Biochemist: The surface this minibinder covers belongs to a protein adenylyltransferase from Methanopyri. Here are the sequences.

Target: MSRGDVPDWYVKYLRRRYRLFLEYVRRWRYWVRRIAEVIRERVDPRAEVIVFGSVVKGRATGGSDVDVLVVTERARELRPHEVAGIVEEELDLPEDHPFEFHLTTPEGFETRWRRFLDEYERVG

Starting binder: PESSSFFRRRYRRRYFRLVFLLLHDYIDNGKIDESVFHSAVSDMYYYDSTHPFFFKDDDDDDD

Predicted structure:
Amino acid sequence: MSRGDVPDWYVKYLRRRYRLFLEYVRRWRYWVRRIAEVIRERVDPRAEVIVFGSVVKGRATGGSDVDVLVVTERARELRPHEVAGIVEEELDLPEDHPFEFHLTTPEGFETRWRRFLDEYERVG
Amino acid sequence: PESSSFFRRRYRRRYFRLVFLLLHDYIDNGKIDESVFHSAVSDMYYYDSTHPFFFKDDDDDDD
């Protein structure tokens, strides 16, 4: 019964969301530049924005996130979801966008993150 | 006060990620059979239909 209950418009809706998601991943360098501008304007003008993971390695698939590490002194007081909310509002990003936000201090980057990052790209 | 909205968005994002992985396998790789794909979509549709918040119009710019 469950398979026969899904209307065609819902499947079409999900396929359209998937195509839009793929466009964000394909154009990830464009979008992370805009993300970095928002972060430096609204969160911390001295923030470092770093992209890592499969997109930087050229191995992104249709299911891949775009991992964005934000390095800022304000990581002591902000949560990743708060930064994500600011960016999402300013850029009018859809709920299902591929950008996964991580947050650390400059000290946390040097002591915890750097040893685990292999390939990454600094934005701007 | 914003926490329930945040958890619902995070929860719904996880569902999209699952569905997008299945769509990738189904459309691009031909690996997944149609019954597995439709079962996952059916589960997602059922969940959305019992949680009306998830069926907000696409024109709504506010989360």
């Amino acid at each position: 019964m469950s398979r026969g209950d899904v209307p065609d418009w819902y499947v079409k809706y999900l396929r359209r969301r998937y195509r839009l998601f793929l466009e964000y991943v394909r154009r990830w360098r464009y979008w992370v530049r805009r993300i970095a501008e928002v972060i430096r304007e609204r969160v911390d003008p001295r923030a470092e924005v770093i992209v890592f993971g499969s997109v930087v390695k050229g191995r992104a698939t249709g299911g891949s996130d775009v991992d964005v590490l934000v390095v800022t002194e304000r990581a002591r007081e902000l949560r990743p979801h708060e930064v994500a909310g600011i960016v999402e509002e300013e850029l009018d990003l859809p709920e299902d966008h591929p950008f996964e936000f991580h947050l650390t201090t400059p000290e946390g980057f040097e002591t915890r993150w750097r040893r685990f990052l292999d390939e990454y790209e600094r934005v701007g | 006060p914003e926490s329930s909205s945040f958890f619902r968005r995070r929860y719904r994002r996880r569902y999209f990620r699952l569905v997008f992985l299945l769509l990738h396998d189904y459309i691009d790789n031909g690996k997944i059979d149609e019954s597995v794909f439709h079962s996952a979509v059916s589960d997602m549709y059922y969940y959305d239909s019992t949680h009306p918040f998830f069926f907000k119009d696409d024109d709504d710019d506010d989360d």

What does that surface look like?

Structural biologist: A target helix presents Tyr10, Leu14, Tyr18 and Phe21, next to a loop carrying Thr61, Gly62 and Gly63. Nearby lie the acidic Asp65, Glu95, Asp96 and Glu100. The binder's first helix makes most of the contacts, while its second lies toward the target's N-terminus. All the structures and binding effects we discuss are computed, not measured. Each round is compared with the reference, meaning the best design up to that point.

Biochemist: The first round is Asp57Glu. Is it predicted to bind less well than the starting design?

Structural biologist: No, about as well. Position 57 is in the binder's acidic tail, and neither residue keeps hold of the target. Lengthening a free side chain without changing its charge probably matters little. The reference stays.

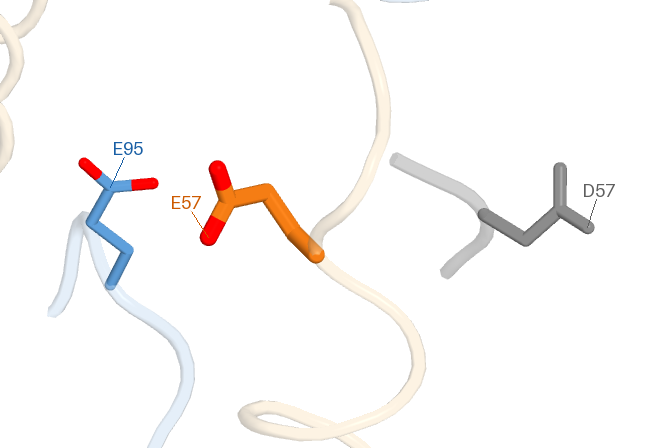
Asp57Glu near target Glu95, with the old side chain gray, the new one orange and target residues blue, as in every close-up. The close-ups each come from a single predicted structure, whose polar contacts are dashed; some don't hold up in repeat predictions, and the text doesn't count them.

Biochemist: Should I prioritize Arg17Glu + Ser42Thr + Met44Phe?

Structural biologist: No, predicted binding falls, and the variant has no reliable placement on the target. In the reference, binder Arg17, on the first helix, lies against target Phe21 and forms a salt bridge with Asp65. Glutamate would put like charges together. But the second helix changes too, where Met44 touches target Leu14 and Ser42 grazes the N-terminus, so the blame can't be assigned.

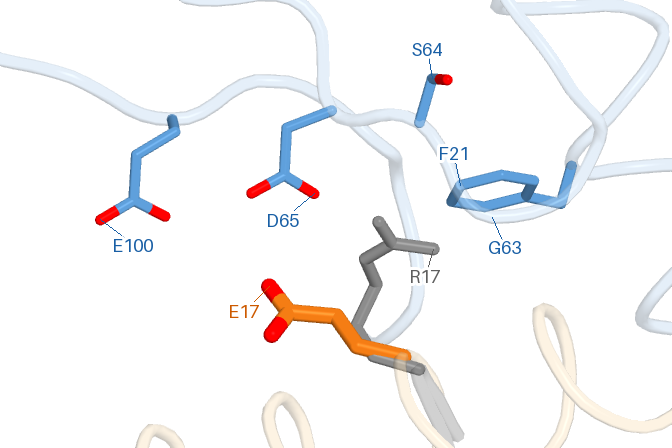
Arg17Glu with target Phe21, Asp65 and Glu100.

Biochemist: How does Asp61Ala rate: helpful, harmful or neutral?

Structural biologist: Neutral in the prediction, so we don't keep it. This is the binder's tail again, with no lasting target contact before or after. That charge seems dispensable.

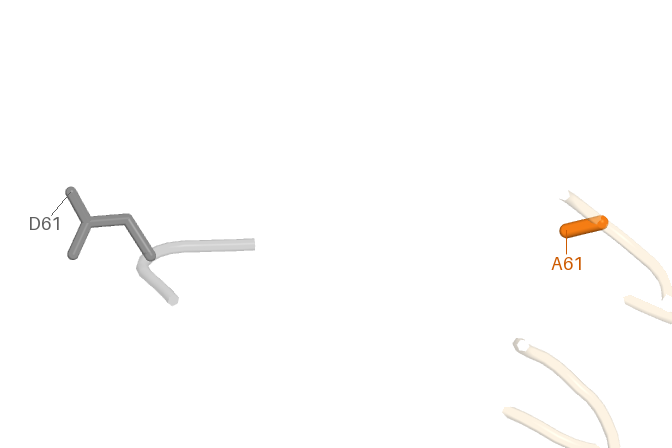
Asp61Ala, with no target residue near enough to draw.

Biochemist: Does Ile27Pro weaken predicted binding?

Structural biologist: Yes, and the docking becomes uncertain. Binder Ile27 rests against target Tyr18, late in the first helix. Proline lacks the backbone NH that a helix needs, so it may distort this stretch as well as removing the isoleucine contact.

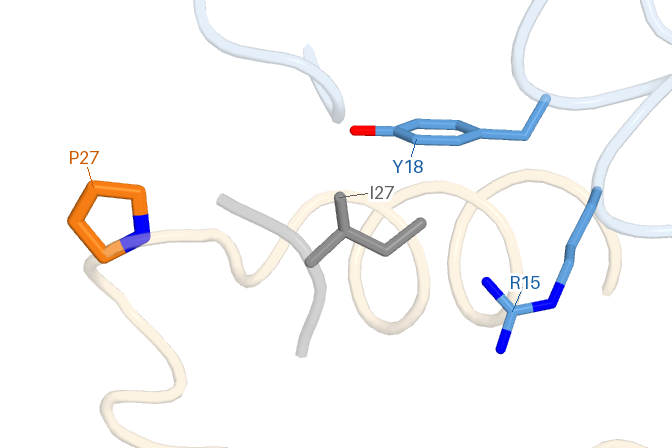
Ile27Pro with target Arg15 and Tyr18.

Biochemist: Is Arg17Asp + His24Glu worth making?

Structural biologist: Give it low priority, as binding is expected to fall. No trustworthy complex emerges. Binder His24 normally touches target Tyr18, Thr61 and Gly62, and hydrogen-bonds to the Gly62 backbone. Both mutations add negative charge facing an already acidic region, and aspartate can't replace the bridge to target Asp65. Either could be responsible.

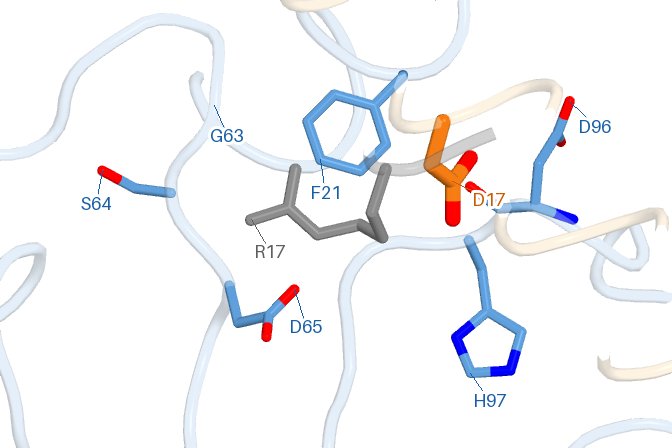
Arg17Asp with target Phe21, Asp65, Asp96 and His97.

Biochemist: What is your rating for Arg17Leu + Phe20Gln + Ser42Phe?

Structural biologist: It hurts predicted binding, again leaving no dependable arrangement. Binder Phe20, midway along the first helix, nestles among target Arg17, Tyr18, Phe21 and Asp96. Glutamine gives up that aromatic surface, leucine gives up the salt bridge, and position 42 gains bulk. Their effects can't be separated.

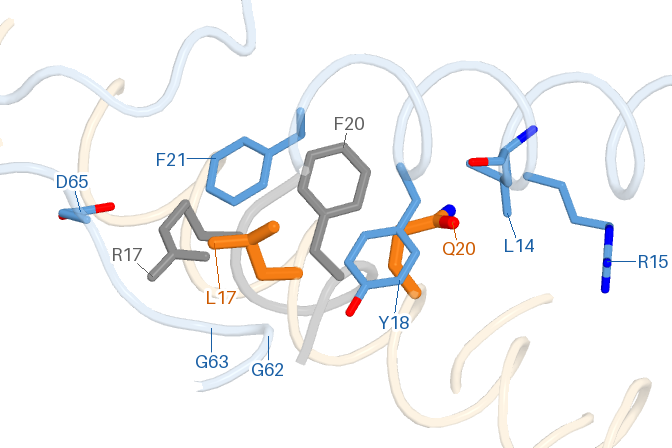
Phe20Gln and Arg17Leu with target Tyr18, Phe21 and Asp65.

Biochemist: Would His24Ser be expected to bind less well?

Structural biologist: No, about equally. Serine still touches target Tyr18 and Gly62, though the Thr61 contact and the backbone hydrogen bond go. That bond therefore looks nonessential. The starting design remains the reference.

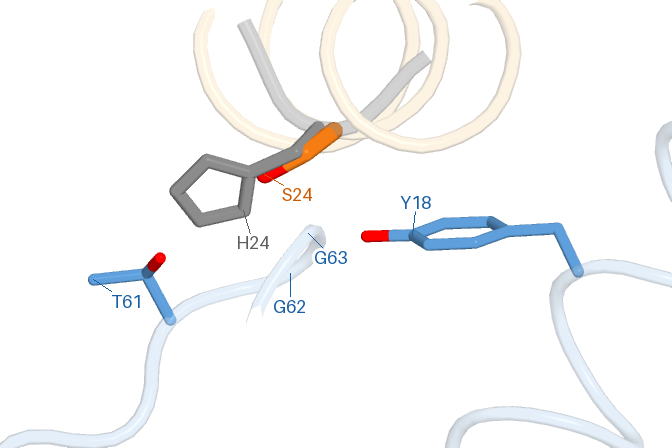
His24Ser with target Tyr18, Thr61 and Gly62.

Biochemist: Should Leu23Phe + Met44Ala + Asp48Trp go on my list?

Structural biologist: Yes, predicted binding rises, and this becomes the reference. On the binder's first helix, Phe23 keeps leucine's contacts with target Arg15 and Tyr18 and also reaches Leu14. On the second, Ala44 lets go of Leu14, while Trp48 loses aspartate's hydrogen bond to Tyr10 and finds no steady partner here. The larger ring at 23 may cover the hydrophobic patch better, but no variant tests it alone.

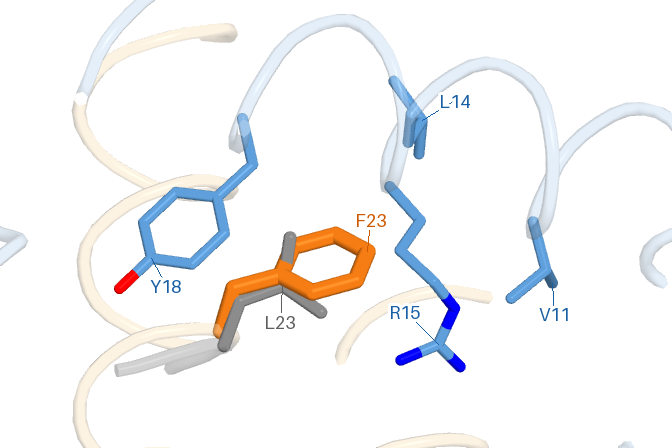
Leu23Phe with target Val11, Leu14, Arg15 and Tyr18.

Biochemist: Does Ser39Ala + Lys56Arg help, hurt or do neither?

Structural biologist: It helps in the prediction, and we carry both forward. The contacts offer little explanation. Binder position 39, in the second helix, stays clear of the target, and in the tail Arg56 only brushes target Glu95, where lysine had no steady contact. Alanine might stabilize the helix, and arginine suits an acidic neighbor, but those are guesses.

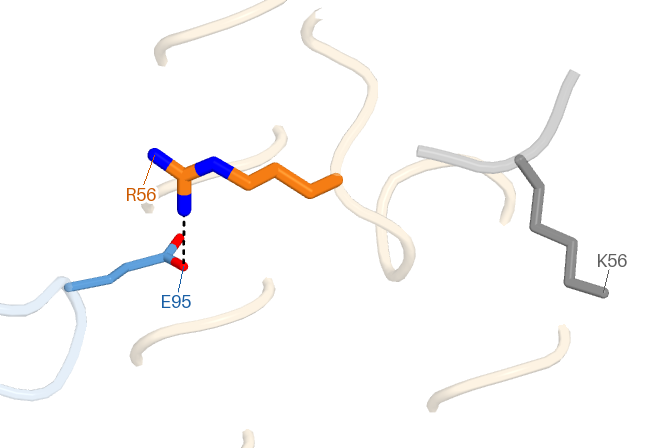
Lys56Arg near target Glu95.

Biochemist: Is His24Trp a weaker binder in the model?

Structural biologist: No, it is predicted to bind better, and becomes the reference. In the preceding reference, binder His24 touches target Thr61 and Gly62 and bonds to the Gly62 backbone. Tryptophan forgoes that bond but spans from those loop residues to Tyr18. Its broad ring probably covers more of the surface between loop and helix.

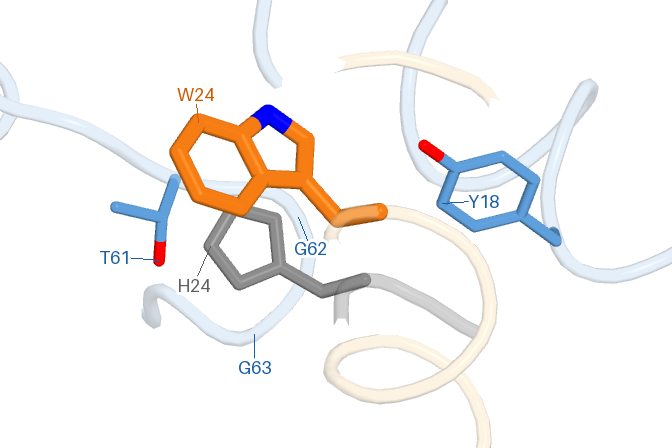
His24Trp with target Tyr18, Thr61, Gly62 and Gly63.

Biochemist: Would you prioritize Arg17Tyr + Phe20Trp + Phe54Tyr?

Structural biologist: No, predicted binding drops sharply, with no convincing fit. Binder Arg17 by now also bonds to the backbone of target His97, and tyrosine lacks its charge. Tryptophan may crowd the site that Phe20 fills. Binder Phe54, in the tail, only skims target Tyr10, so I suspect the other mutations more, without proof.

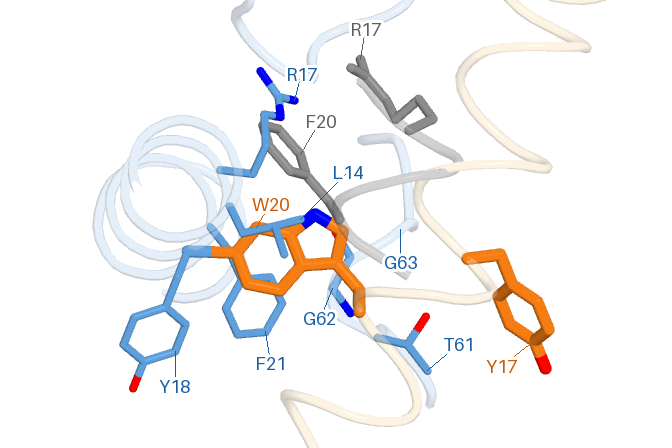
Phe20Trp and Arg17Tyr with target Arg17, Tyr18 and Phe21.

Biochemist: How would you rate Arg9Leu + Phe16Tyr + Trp24Gln?

Structural biologist: Neutral for predicted binding, so the reference holds. All are on the binder's first helix. Leu9 still touches target Glu95 but loses the salt bridge to Glu88, which binder Arg13 picks up. Tyr16 retains target Leu14 and Asp96 and adds Glu95. Gln24 leaves Tyr18 but hydrogen-bonds to Thr61 and the backbone of Gly62 and Gly63. Gains and losses may cancel.

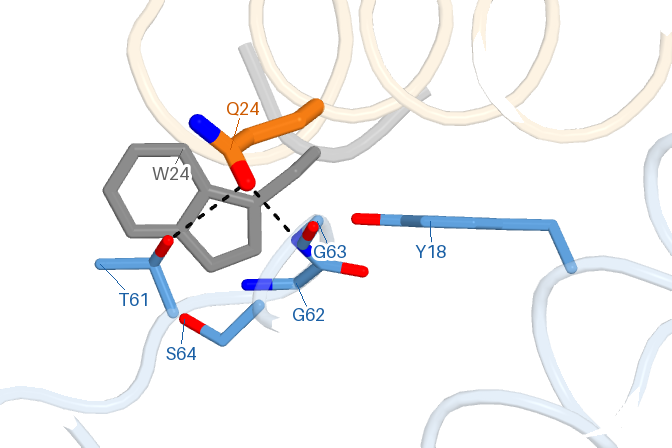
Trp24Gln with target Tyr18, Thr61, Gly62 and Gly63.

Biochemist: Is Phe20Tyr predicted to bind less well than the reference?

Structural biologist: Yes, less well. The ring keeps the same neighbors, and its hydroxyl adds a hydrogen bond to target Asp96. Elsewhere, binder His38 loses touch with target Val11. Taking a hydroxyl out of water may cost as much as the bond returns, but the contacts don't settle why binding falls.

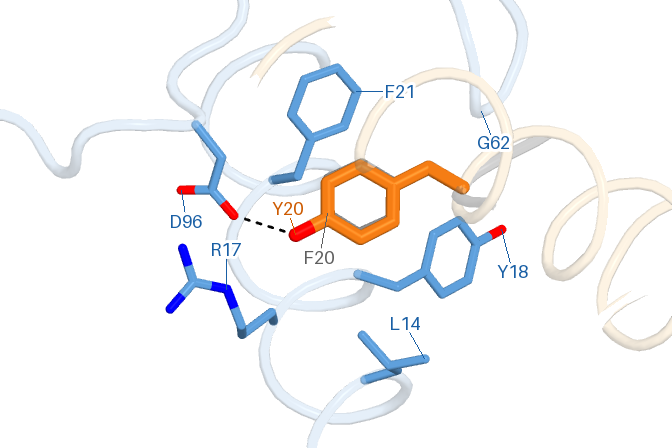
Phe20Tyr with target Arg17, Tyr18, Phe21 and Asp96.

Biochemist: Does Phe6Ala + Phe20Tyr deserve priority?

Structural biologist: No, computed binding falls. Alanine, early in the binder's first helix, removes Phe6's contact with target His81. Tyr20 again bonds to target Asp96, and binder His38 again parts from target Val11. Since tyrosine alone also does worse, this says little about position 6.

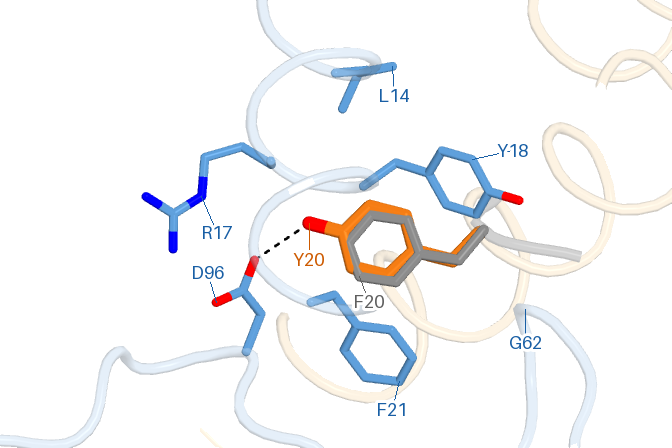
Phe20Tyr with target Leu14, Tyr18, Phe21 and Asp96.

Biochemist: And your rating for Ser42Leu?

Structural biologist: It hurts, by prediction. In the reference, binder Ser42 hydrogen-bonds to the backbone of target Gly4. Leucine can't, and lies against Asp5 and Val6 instead, while binder His38 loses target Val11. A small polar residue may suit this N-terminal loop better.

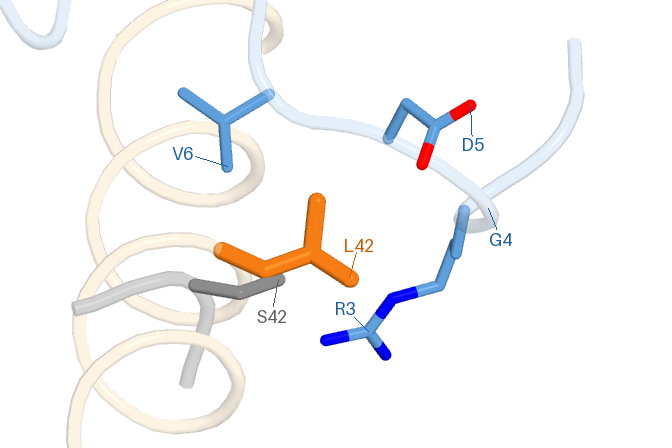
Ser42Leu with target Arg3, Gly4, Asp5 and Val6.

Biochemist: Does Phe6Ala + Phe20Tyr + His38Met bind less well in the prediction?

Structural biologist: No, it is predicted to bind better, and is the new reference. Binder Ala6 again gives up target His81, while Tyr20 now hydrogen-bonds to target Arg17 as well as Asp96. Only His38Met distinguishes this from Phe6Ala + Phe20Tyr, so it makes the difference in this background. Yet Met38, on the second helix, merely grazes target Val11, which histidine rests against. The effect may be indirect: binder Phe16 trades target Asp96 for Tyr13 and Arg17, suggesting a shift in seating.

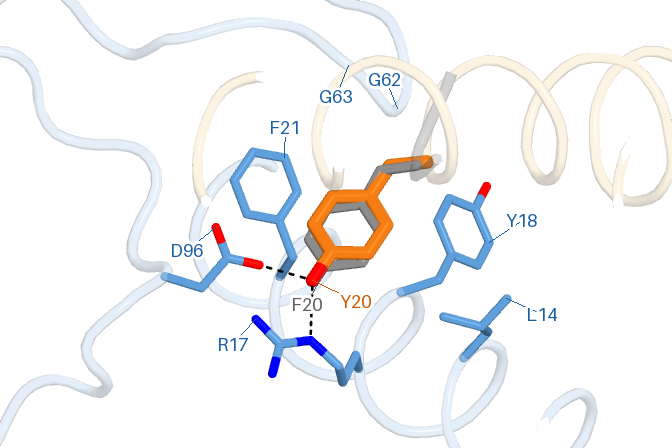
Phe20Tyr with target Arg17, Tyr18, Gly63 and Asp96.

Biochemist: Should I make Arg17Gln + Tyr20Phe + Phe23Met a priority?

Structural biologist: No, predicted binding falls steeply, and no credible placement remains. Glutamine can't form a salt bridge with target Asp65, phenylalanine lacks Tyr20's hydroxyl, and methionine removes the ring lying on target Leu14, Arg15 and Tyr18. Phenylalanine at 20 serves in earlier references, so it is the least likely sole cause.

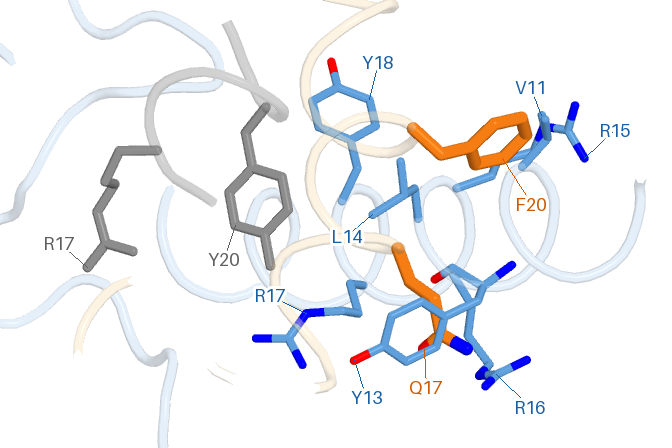
Tyr20Phe and Arg17Gln with target Leu14, Arg17 and Tyr18.

Biochemist: Which design comes out best overall?

Structural biologist: The one combining Phe6Ala + Phe20Tyr + Leu23Phe + His24Trp + His38Met + Ser39Ala + Met44Ala + Asp48Trp + Lys56Arg. It is predicted to bind far better than the start, with a confidently modelled interface.

Final binder: PESSSAFRRRYRRRYFRLVYLLFWDYIDNGKIDESVFMAAVSDAYYYWSTHPFFFRDDDDDDD

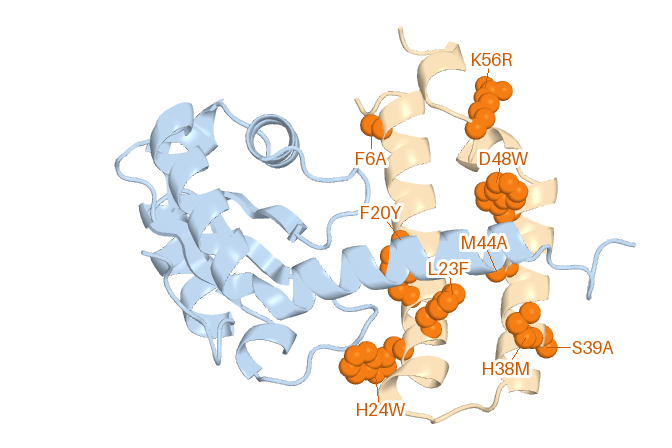
The final complex, with the target pale blue, the binder pale orange and side chains that differ from the start as orange spheres.

Biochemist: So what does this target want from a binder?

Structural biologist: The predictions favor a helix offering arginines to the acidic patch and aromatic rings to the hydrophobic one. Binder Arg9, Arg12 and Arg13 pair with target Glu88, Glu95 and Glu100, respectively, and binder Arg17 with Asp65. Every variant replacing that last arginine does worse, though each carries other mutations.

Binder Phe16, Val19 and Phe23 cover target Leu14. Position 20 suits phenylalanine, or tyrosine in the company of Ala6 and Met38. Position 24 tolerates polar residues but favors tryptophan, between target Tyr18 and the glycine loop. In the final design, binder Asp28 engages target Tyr18 and Arg26, while binder Tyr45 and Trp48 cover target Tyr10.

The predictions argue against losing the positive charge at binder position 17, putting proline at 27 or placing leucine at 42. They show little to gain from changing the tail's aspartates at 57 and 61, and no assurance that an added hydrogen bond alone improves a design.